# A nanobody interface on a type III secretion system chaperone

The nanobody covers a patch of β-strands and the surrounding loops on a type III secretion system chaperone from Hyphomicrobiales. The strands expose aromatic side chains among polar and charged ones, and the loops are rich in glutamate.

Target sequence: MPTATYLALIKEMGAHIGLPDMEADEGGYLAITLEKLTLHLQYDEEEDEVALFARLGEVEEDRTEAIYAMLLGANLFWQGTRGATLAIEPSGGSVFFMDRRALPVLRADSLVSWIERFHEMAAYWSNRLAVANEGGPIGVADDEISIPTSDRQTYTISPSFIRG

Starting nanobody sequence: QVQLQESGGGLVQAGGSLRLSCAASGNISRFPAAGWYRQAPGKEREFVAGIYNFGDTYYADSVKGRFTISRDNAKNTVYLQMNSLKPEDTAVYYCAVGRKLWFLWGGEPAYWGQGTQVTVSS

The two are predicted to dock like this:
């Protein structure tokens, strides 16, 4: 059973973004669709945590080793994920992008920020997966496509992301 | 506090079909994942099919294309439709529900059912 604190947080977030009727279901689940990507929130009663996740697509069978290496490389010290995790569903090859936060650290504004930044990375990896599945770049050269070090002072993720 | 009871098992000839039901005594919409498992004589219990509350389904390779899992929250029931049955599908079938999304992949379920026997004759 989701706590009153979680249910109130979801309603407050809804009001914050102009959707005052936003509610989680009886199991603490909510789905939000942004630009054709569905983001899922699931309350975990035992840990008092919120899981945030998205299914990014499938892995083409002919390129699985290279694609798996790319995804695992991005997870290393979270360098390519902004603290979230890329994973493969064991029986079907679906790629998930997922993160979690303790409920007590969330407020409506930080929940919105978390969702927005999560969506940026999920959209980036959805595109990377689609390109890789179509035979496009992966591997060492692709892993070294710079996060643009424009002026060599800052790093940003792929131009396909919208800055928050 | 939730009890699960399977039904719909029995004896069937190879190539036949059965539909298993798993009725819950409580509200199954509270569980983010549900699954079916089976145990043949002399073998360990194995995963058959799983369903998440967001609708995604997953199947063991041995049953893909033949079995379909579904859930009906209004009836507090999880189903397994088994088509094109083979003698190697003979087993006791168990349903399970979990409070964690990952229980389908090696976690411990919150509740198991009692099991129903499926026997497929040649």
């Amino acid at each position: 059973m989701p706590t009153a604190t979680y249910l109130a947080l979801i309603k407050e977030m809804g009001a914050h973004i102009g959707l005052p009727d936003m509610e989680a279901d009886e199991g603490g689940y909510l789905a939000i669709t942004l630009e054709k990507l569905t983001l899922h929130l699931q309350y975990d009663e035992e840990e008092d945590e919120v899981a945030l996740f998205a299914r990014l697509g499938e892995v083409e069978e002919d390129r699985t080793e290279a694609i798996y290496a790319m995804l695992l490389g991005a997870n290393l010290f979270w360098q390519g994920t902004r603290g979230a995790t890329l994973a493969i569903e064991p029986s079907g090859g679906s790629v998930f992008f997922m993160d979690r936060r303790a409920l007590p650290v969330l407020r409506a504004d930080s929940l919105v920020s978390w969702i927005e930044r999560f969506h940026e990375m999920a959209a980036y990896w959805s595109n990377r997966l689609a390109v890789a599945n179509e035979g496009g770049p992966i591997g060492v050269a692709d892993d070294e496509i710079s996060i643009p070090t424009s002026d060599r002072q800052t790093y940003t993720i792929s131009p396909s992301f919208i800055r928050g | 506090q939730v009890q699960l009871q399977e039904s719909g098992g029995g004896l069937v000839q190879a190539g036949g079909s059965l539909r298993l039901s798993c009725a819950a005594s409580g509200n199954i919409s509270r569980f983010p994942a549900a699954g079916w498992y089976r145990q043949a004589p002399g073998k360990e219990r194995e995963f058959v099919a799983g369903i998440y509350n967001f609708g995604d389904t997953y199947y063991a390779d041995s049953v893909k294309g033949r079995f379909t899992i579904s859930r009906d929250n209004a009836k507090n029931t999880v189903y397994l439709q088994m088509n094109s049955l083979k003698p190697e599908d003979t087993a006791v079938y168990y349903c399970a529900v979990g409070r964690k999304l990952w229980f389908l992949w090696g976690g411990e379920p919150a509740y198991w059912g009692q099991g129903t026997q499926v026997t497929v004759s040649s």

All structures and outcomes here are computational predictions of the interface, not measurements. Residues are numbered sequentially along each chain, without an antibody numbering scheme. Each mutant is built from and compared with the reference, the best design up to that point.

## CDR2 on the strand surface

The predicted change in binding for F54I with Y58D is a large decrease. In the starting design, binder F54 rests against target Y29, H40, F53 and F96, while binder Y58 lies against target E89. The mutant cannot be placed reliably on the target, so its contacts are unknown. A branched isoleucine may fit the aromatic cluster less well than a flat ring, and aspartate may repel E89, but the two effects cannot be separated. The starting design remains the reference.

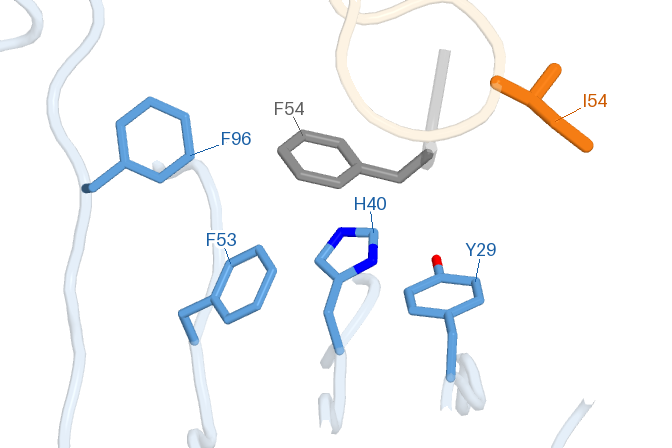
F54I laid onto the earlier pose near target Y29, H40, F53 and F96, with the old side chain gray, the new one orange and target residues blue. Here and below, any dashes link polar atoms that lie close in one sampled model; only those that persist from model to model count as bonds in the text.

The expected effect of D56Y with Y58S on affinity is beneficial. Binder D56 forms a salt bridge with target R55, whereas Y56 lies across target R55, E89, S94 and F96 and hydrogen-bonds to E89 and S94. Binder S58 only grazes target E89 and S91 in place of the former ring contact, and the backbone of binder Y59 gains a hydrogen bond to S91. A ring that both packs and hydrogen-bonds plausibly suits this mixed surface better than a charge pair does. Both substitutions pass into the new reference.

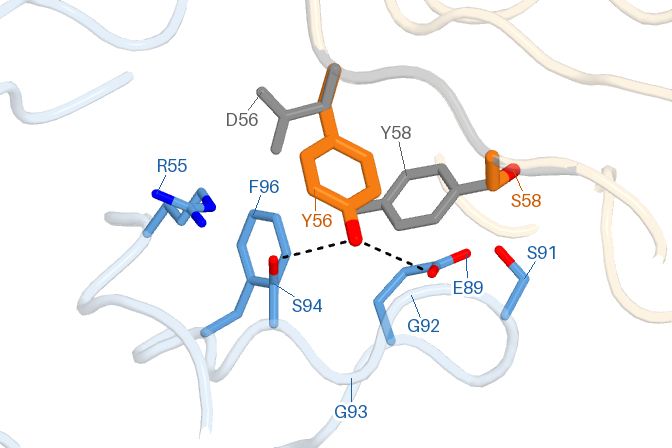
D56Y and Y58S near target R55, E89, S91, S94 and F96, with the old binder laid onto the new pose.

## CDR3 and the contacts around CDR1

Modelled binding after W105Y is essentially unchanged. Binder W105, in CDR3, contacts target E89, P90 and S91 and hydrogen-bonds to E89. Tyrosine still rests on E89 and P90, and it hydrogen-bonds to E89 and S91. Either aromatic hydrogen-bond donor appears acceptable beside this loop, and the reference keeps W105.

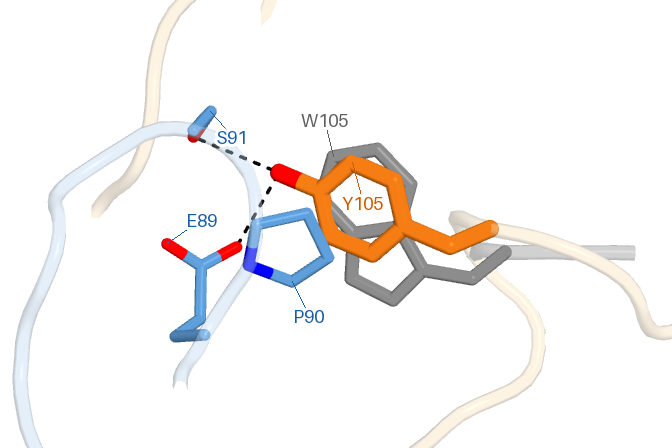
W105Y beside target E89, P90 and S91.

When F31R and N53M are introduced, the predicted complex is much weaker. Binder F31, in CDR1, has no lasting target contact, and arginine adds a salt bridge to target E26. However, binder N53 in CDR2 lies against target Y29 and hydrogen-bonds to Q42, while methionine merely brushes Q42. The nanobody shifts, losing hydrogen bonds from its N27 to target E26 and from its Y59 and K64 to target S91. Loss of the amide, a pull from the new charge pair, or both may displace it. Neither substitution is kept.

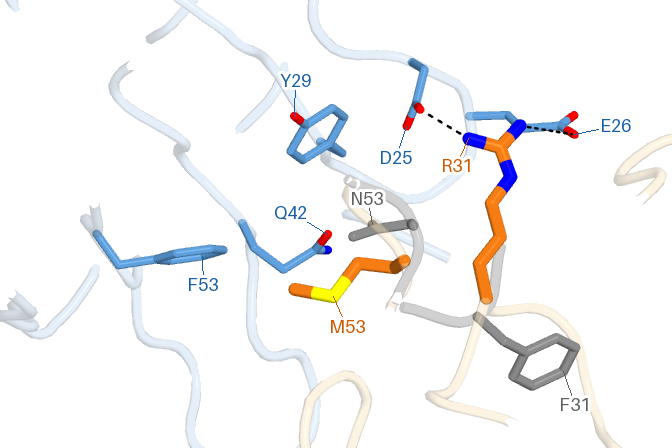
N53M and F31R with target D25, E26, Y29, Q42 and F53.

The G98F substitution boosts computed affinity for the target. Neither glycine nor phenylalanine at this CDR3 position makes a persistent target contact. Elsewhere, binder L104 settles against target P90, while binder W105 loses its hydrogen bond to target E89 and its packing against E89 and S91. These contacts do not readily explain the gain, although replacing a flexible glycine may stiffen or reshape the loop. F98 joins Y56 and S58 in the reference.

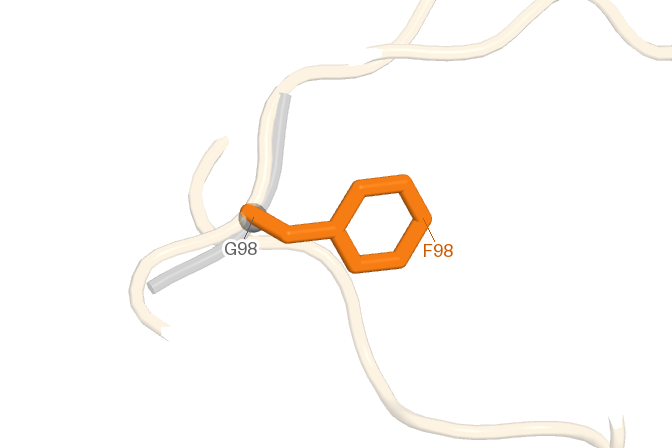
G98F, with no target residue close enough to be drawn.

L104I with W105Y is expected to leave binding about the same. Binder L104 rests on target P90, which isoleucine only skims, while Y105 picks up a P90 contact that W105 no longer holds. One CDR3 contact may simply compensate for the other, and the reference is retained.

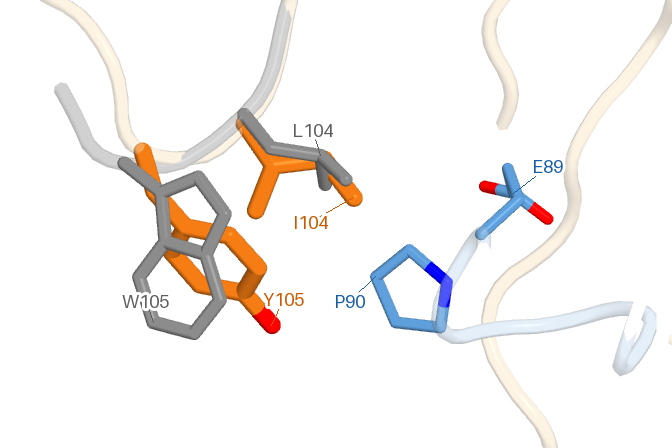
L104I and W105Y beside target E89 and P90.

## CDR1 at the rim and CDR2 on the strands

For R30M with Y56A, the computed change in binding is a large decrease. Binder residue 30, in CDR1, contacts target M1 as either arginine or methionine. Alanine at binder position 56 gives up the tyrosine's packing on target R55, E89, S94 and F96, along with its hydrogen bonds. That loss is the likelier cause, although this pair does not isolate it. Both substitutions are discarded.

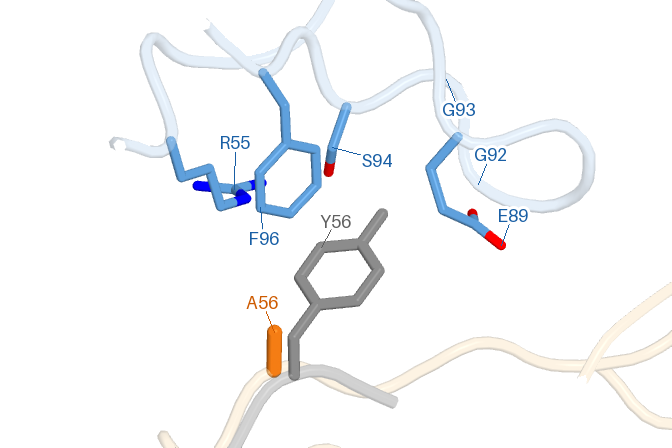
Y56A with target R55, E89, S94 and F96.

No effect on affinity is expected from I28L. Neither isomer at this CDR1 position holds a contact with the target. A salt bridge appears between binder R99 and target E46 without an evident benefit, so an added contact need not mean a better design. The reference keeps I28.

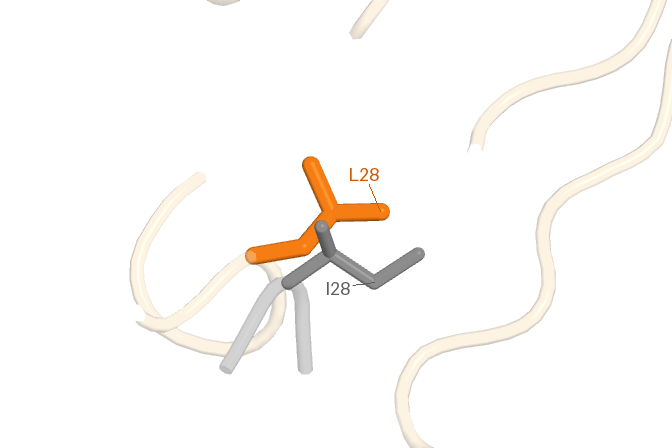
I28L, with no target residue near enough to show.

Predicted binding after S58Y is greatly reduced. In the current reference, binder S58 hydrogen-bonds to target E89 and S91, and tyrosine replaces those bonds with packing against E89. This single substitution restores the starting residue and shows that serine matters in its own right once Y56 and F98 are present. Its short side chain probably holds a hydroxyl at a suitable distance from the target loop, where another ring may crowd Y56. S58 stays.

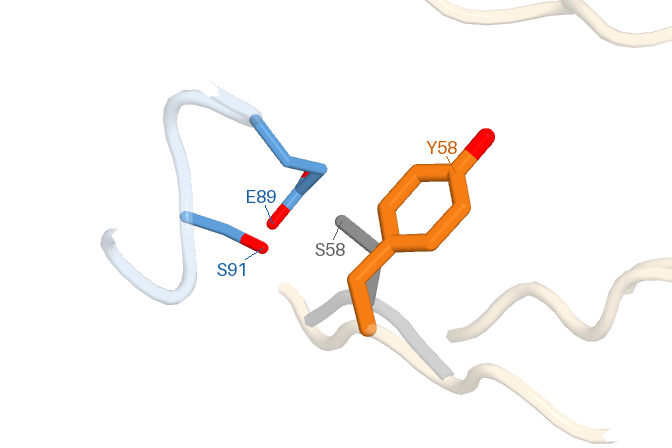
S58Y beside target E89 and S91.

With N53A and F54L introduced, the modelled complex is far weaker. The mutant removes the binder amide that meets target Y29 and Q42, together with the ring that sits against target Y29, H40, F53 and F96. No dependable pose emerges, so the new contacts cannot be described. Both mutants with an aliphatic residue at position 54 behave this way, which suggests a need for the ring, but each carries a second substitution. The reference keeps N53 and F54.

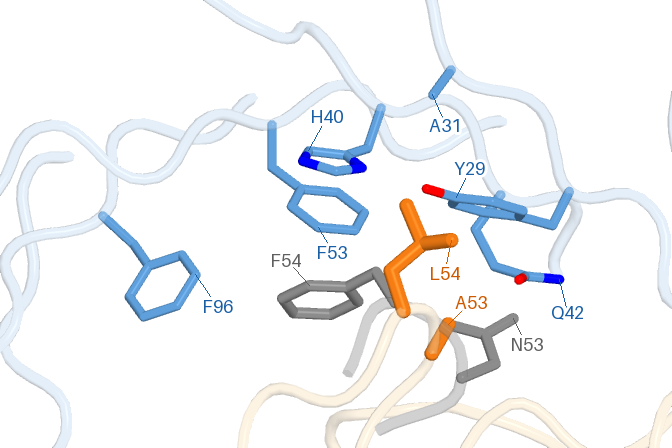
F54L and N53A laid onto the earlier pose, with target Y29, A31, H40, Q42, F53 and F96.

The Y56G substitution compromises predicted affinity. Glycine retains neither the packing of binder Y56 against target R55, E89, S94 and F96 nor its hydrogen bonds to E89 and S94. Because nothing else is substituted, this mutant supports a direct contribution from the tyrosine, which is retained. The decline is smaller than for R30M with Y56A, a difference the contacts do not explain.

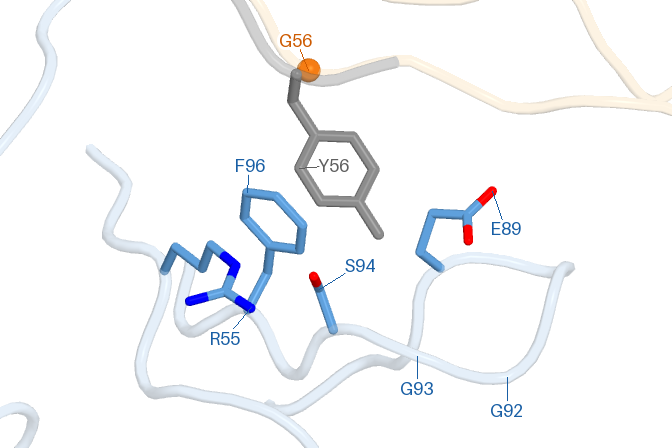
Y56G with target R55, E89, S94 and F96.

## Loop positions beside the contact surface

W102R is expected to weaken binding. Neither residue at this CDR3 position engages the target consistently, yet binder P32 loses its contact with target Q42, and binder L104 loses its contact with target P90. The tryptophan may support the arrangement of the binder's loops in a way that a flexible, charged arginine cannot. W102 remains in the reference.

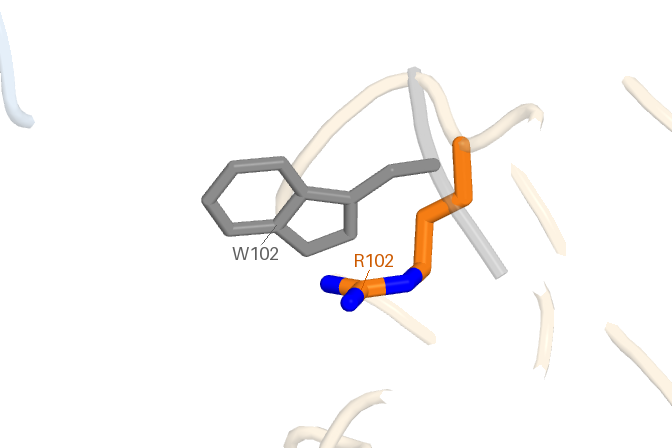
W102R, with no target residue close enough to be drawn.

The computed change in binding for T57G is negligible. Although it lies between binder Y56 and S58 in CDR2, this position makes no sustained target contact as threonine or as glycine. Its side chain appears dispensable for the interface, and the substitution is not adopted.

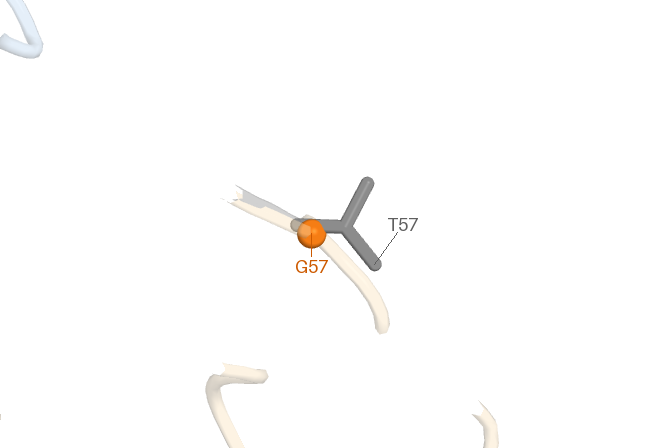
T57G, with the old binder laid onto the new pose and no target residue near enough to show.

## CDR1 and the neighbouring edge of CDR2

The predicted effect of P32F with N53T on affinity is detrimental. Binder residue 32 contacts target Q42 as either proline or phenylalanine. Binder T53 only grazes target Y29 and Q42 and lacks the asparagine's hydrogen bond. The nanobody moves, so that its Y52 meets and hydrogen-bonds to target E89 and its S58 lies against target S91. In exchange, binder S58 and K64 lose their hydrogen bonds to target E89 and S91, respectively, and binder K100 loses its salt bridge to target D44. Threonine may be too short to bond with Q42, or replacing proline may alter CDR1. Neither substitution is carried forward.

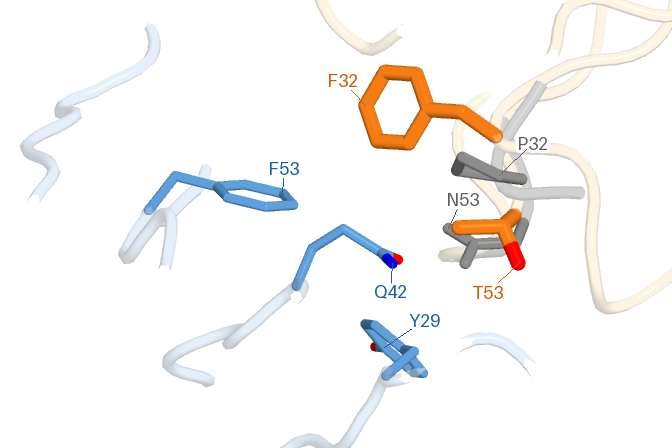
N53T and P32F with target Y29, Q42 and F53.

Modelled binding after S29G is about the same. Serine and glycine at this CDR1 position both make only glancing contact with target E26 and G27, so the hydroxyl seems to add little. The reference keeps S29.

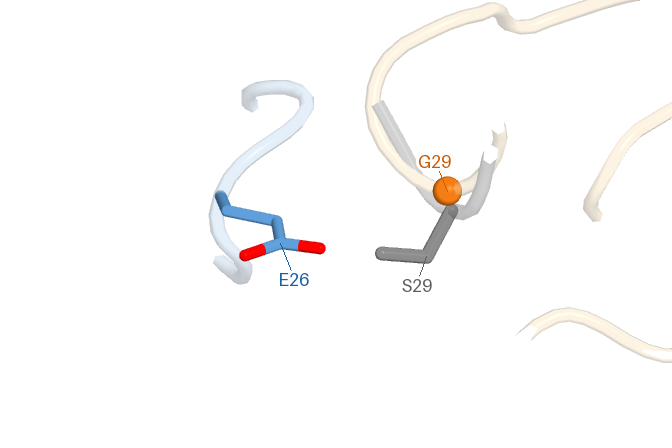
S29G beside target E26.

When N27K and S29M are introduced, the complex is predicted to be about as tight as before. Binder N27 hydrogen-bonds to target E26, whereas lysine lies along E26 and forms a salt bridge with it. Binder M29 rests against target D25 and E26, replacing the serine's marginal contact. These contacts may be too exposed to solvent to repay the cost of ordering long side chains. The reference is unchanged.

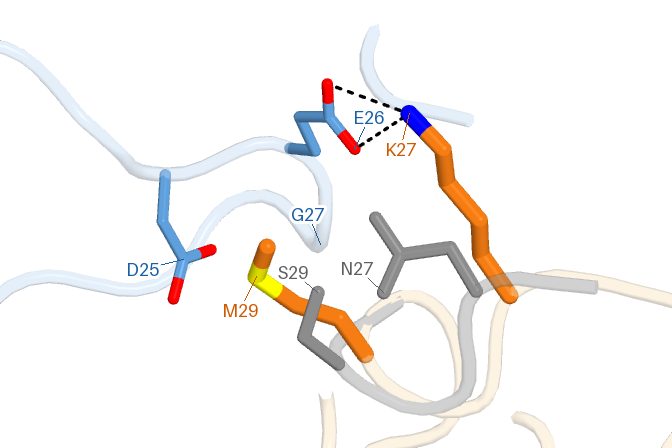
S29M and N27K with target D25, E26 and G27.

## The complete interface

The best design carries D56Y, Y58S and G98F. It is predicted to bind far better than the starting nanobody, and its modelled interface is of moderate confidence.

Final nanobody sequence: QVQLQESGGGLVQAGGSLRLSCAASGNISRFPAAGWYRQAPGKEREFVAGIYNFGYTSYADSVKGRFTISRDNAKNTVYLQMNSLKPEDTAVYYCAVFRKLWFLWGGEPAYWGQGTQVTVSS

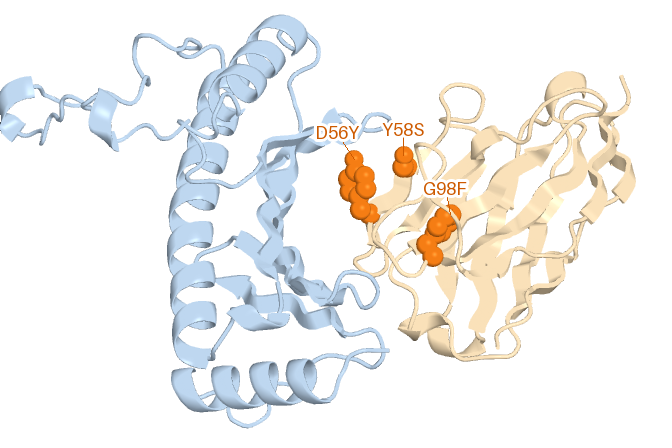
The final complex, with the target pale blue, the binder pale orange and side chains that differ from the start as orange spheres.

The predictions favor an interface carried by CDR2. Binder position 56 suits a tyrosine that spans target R55, E89, S94 and F96, and position 58 suits a small serine that hydrogen-bonds to target E89 and S91. An aromatic ring at binder position 54 and an amide at position 53 also appear preferred, facing the target's aromatic cluster and Q42, although that evidence comes only from paired substitutions.

In CDR3, the predictions favor F98 and W102, probably for their influence on loop shape. Binder K100 pairs with target D44, E46 and E47, and binder L101 covers target Q42 and F53. This suggests a positive charge and a hydrophobic side chain at those positions, though neither is varied here. Binder positions 27, 28, 29, 57, 104 and 105 tolerate the substitutions tried without a predicted gain. The changes to avoid are removing the ring at 56, placing a bulky ring at 58 beside it, putting arginine at 102 and, less certainly, replacing N53 or F54.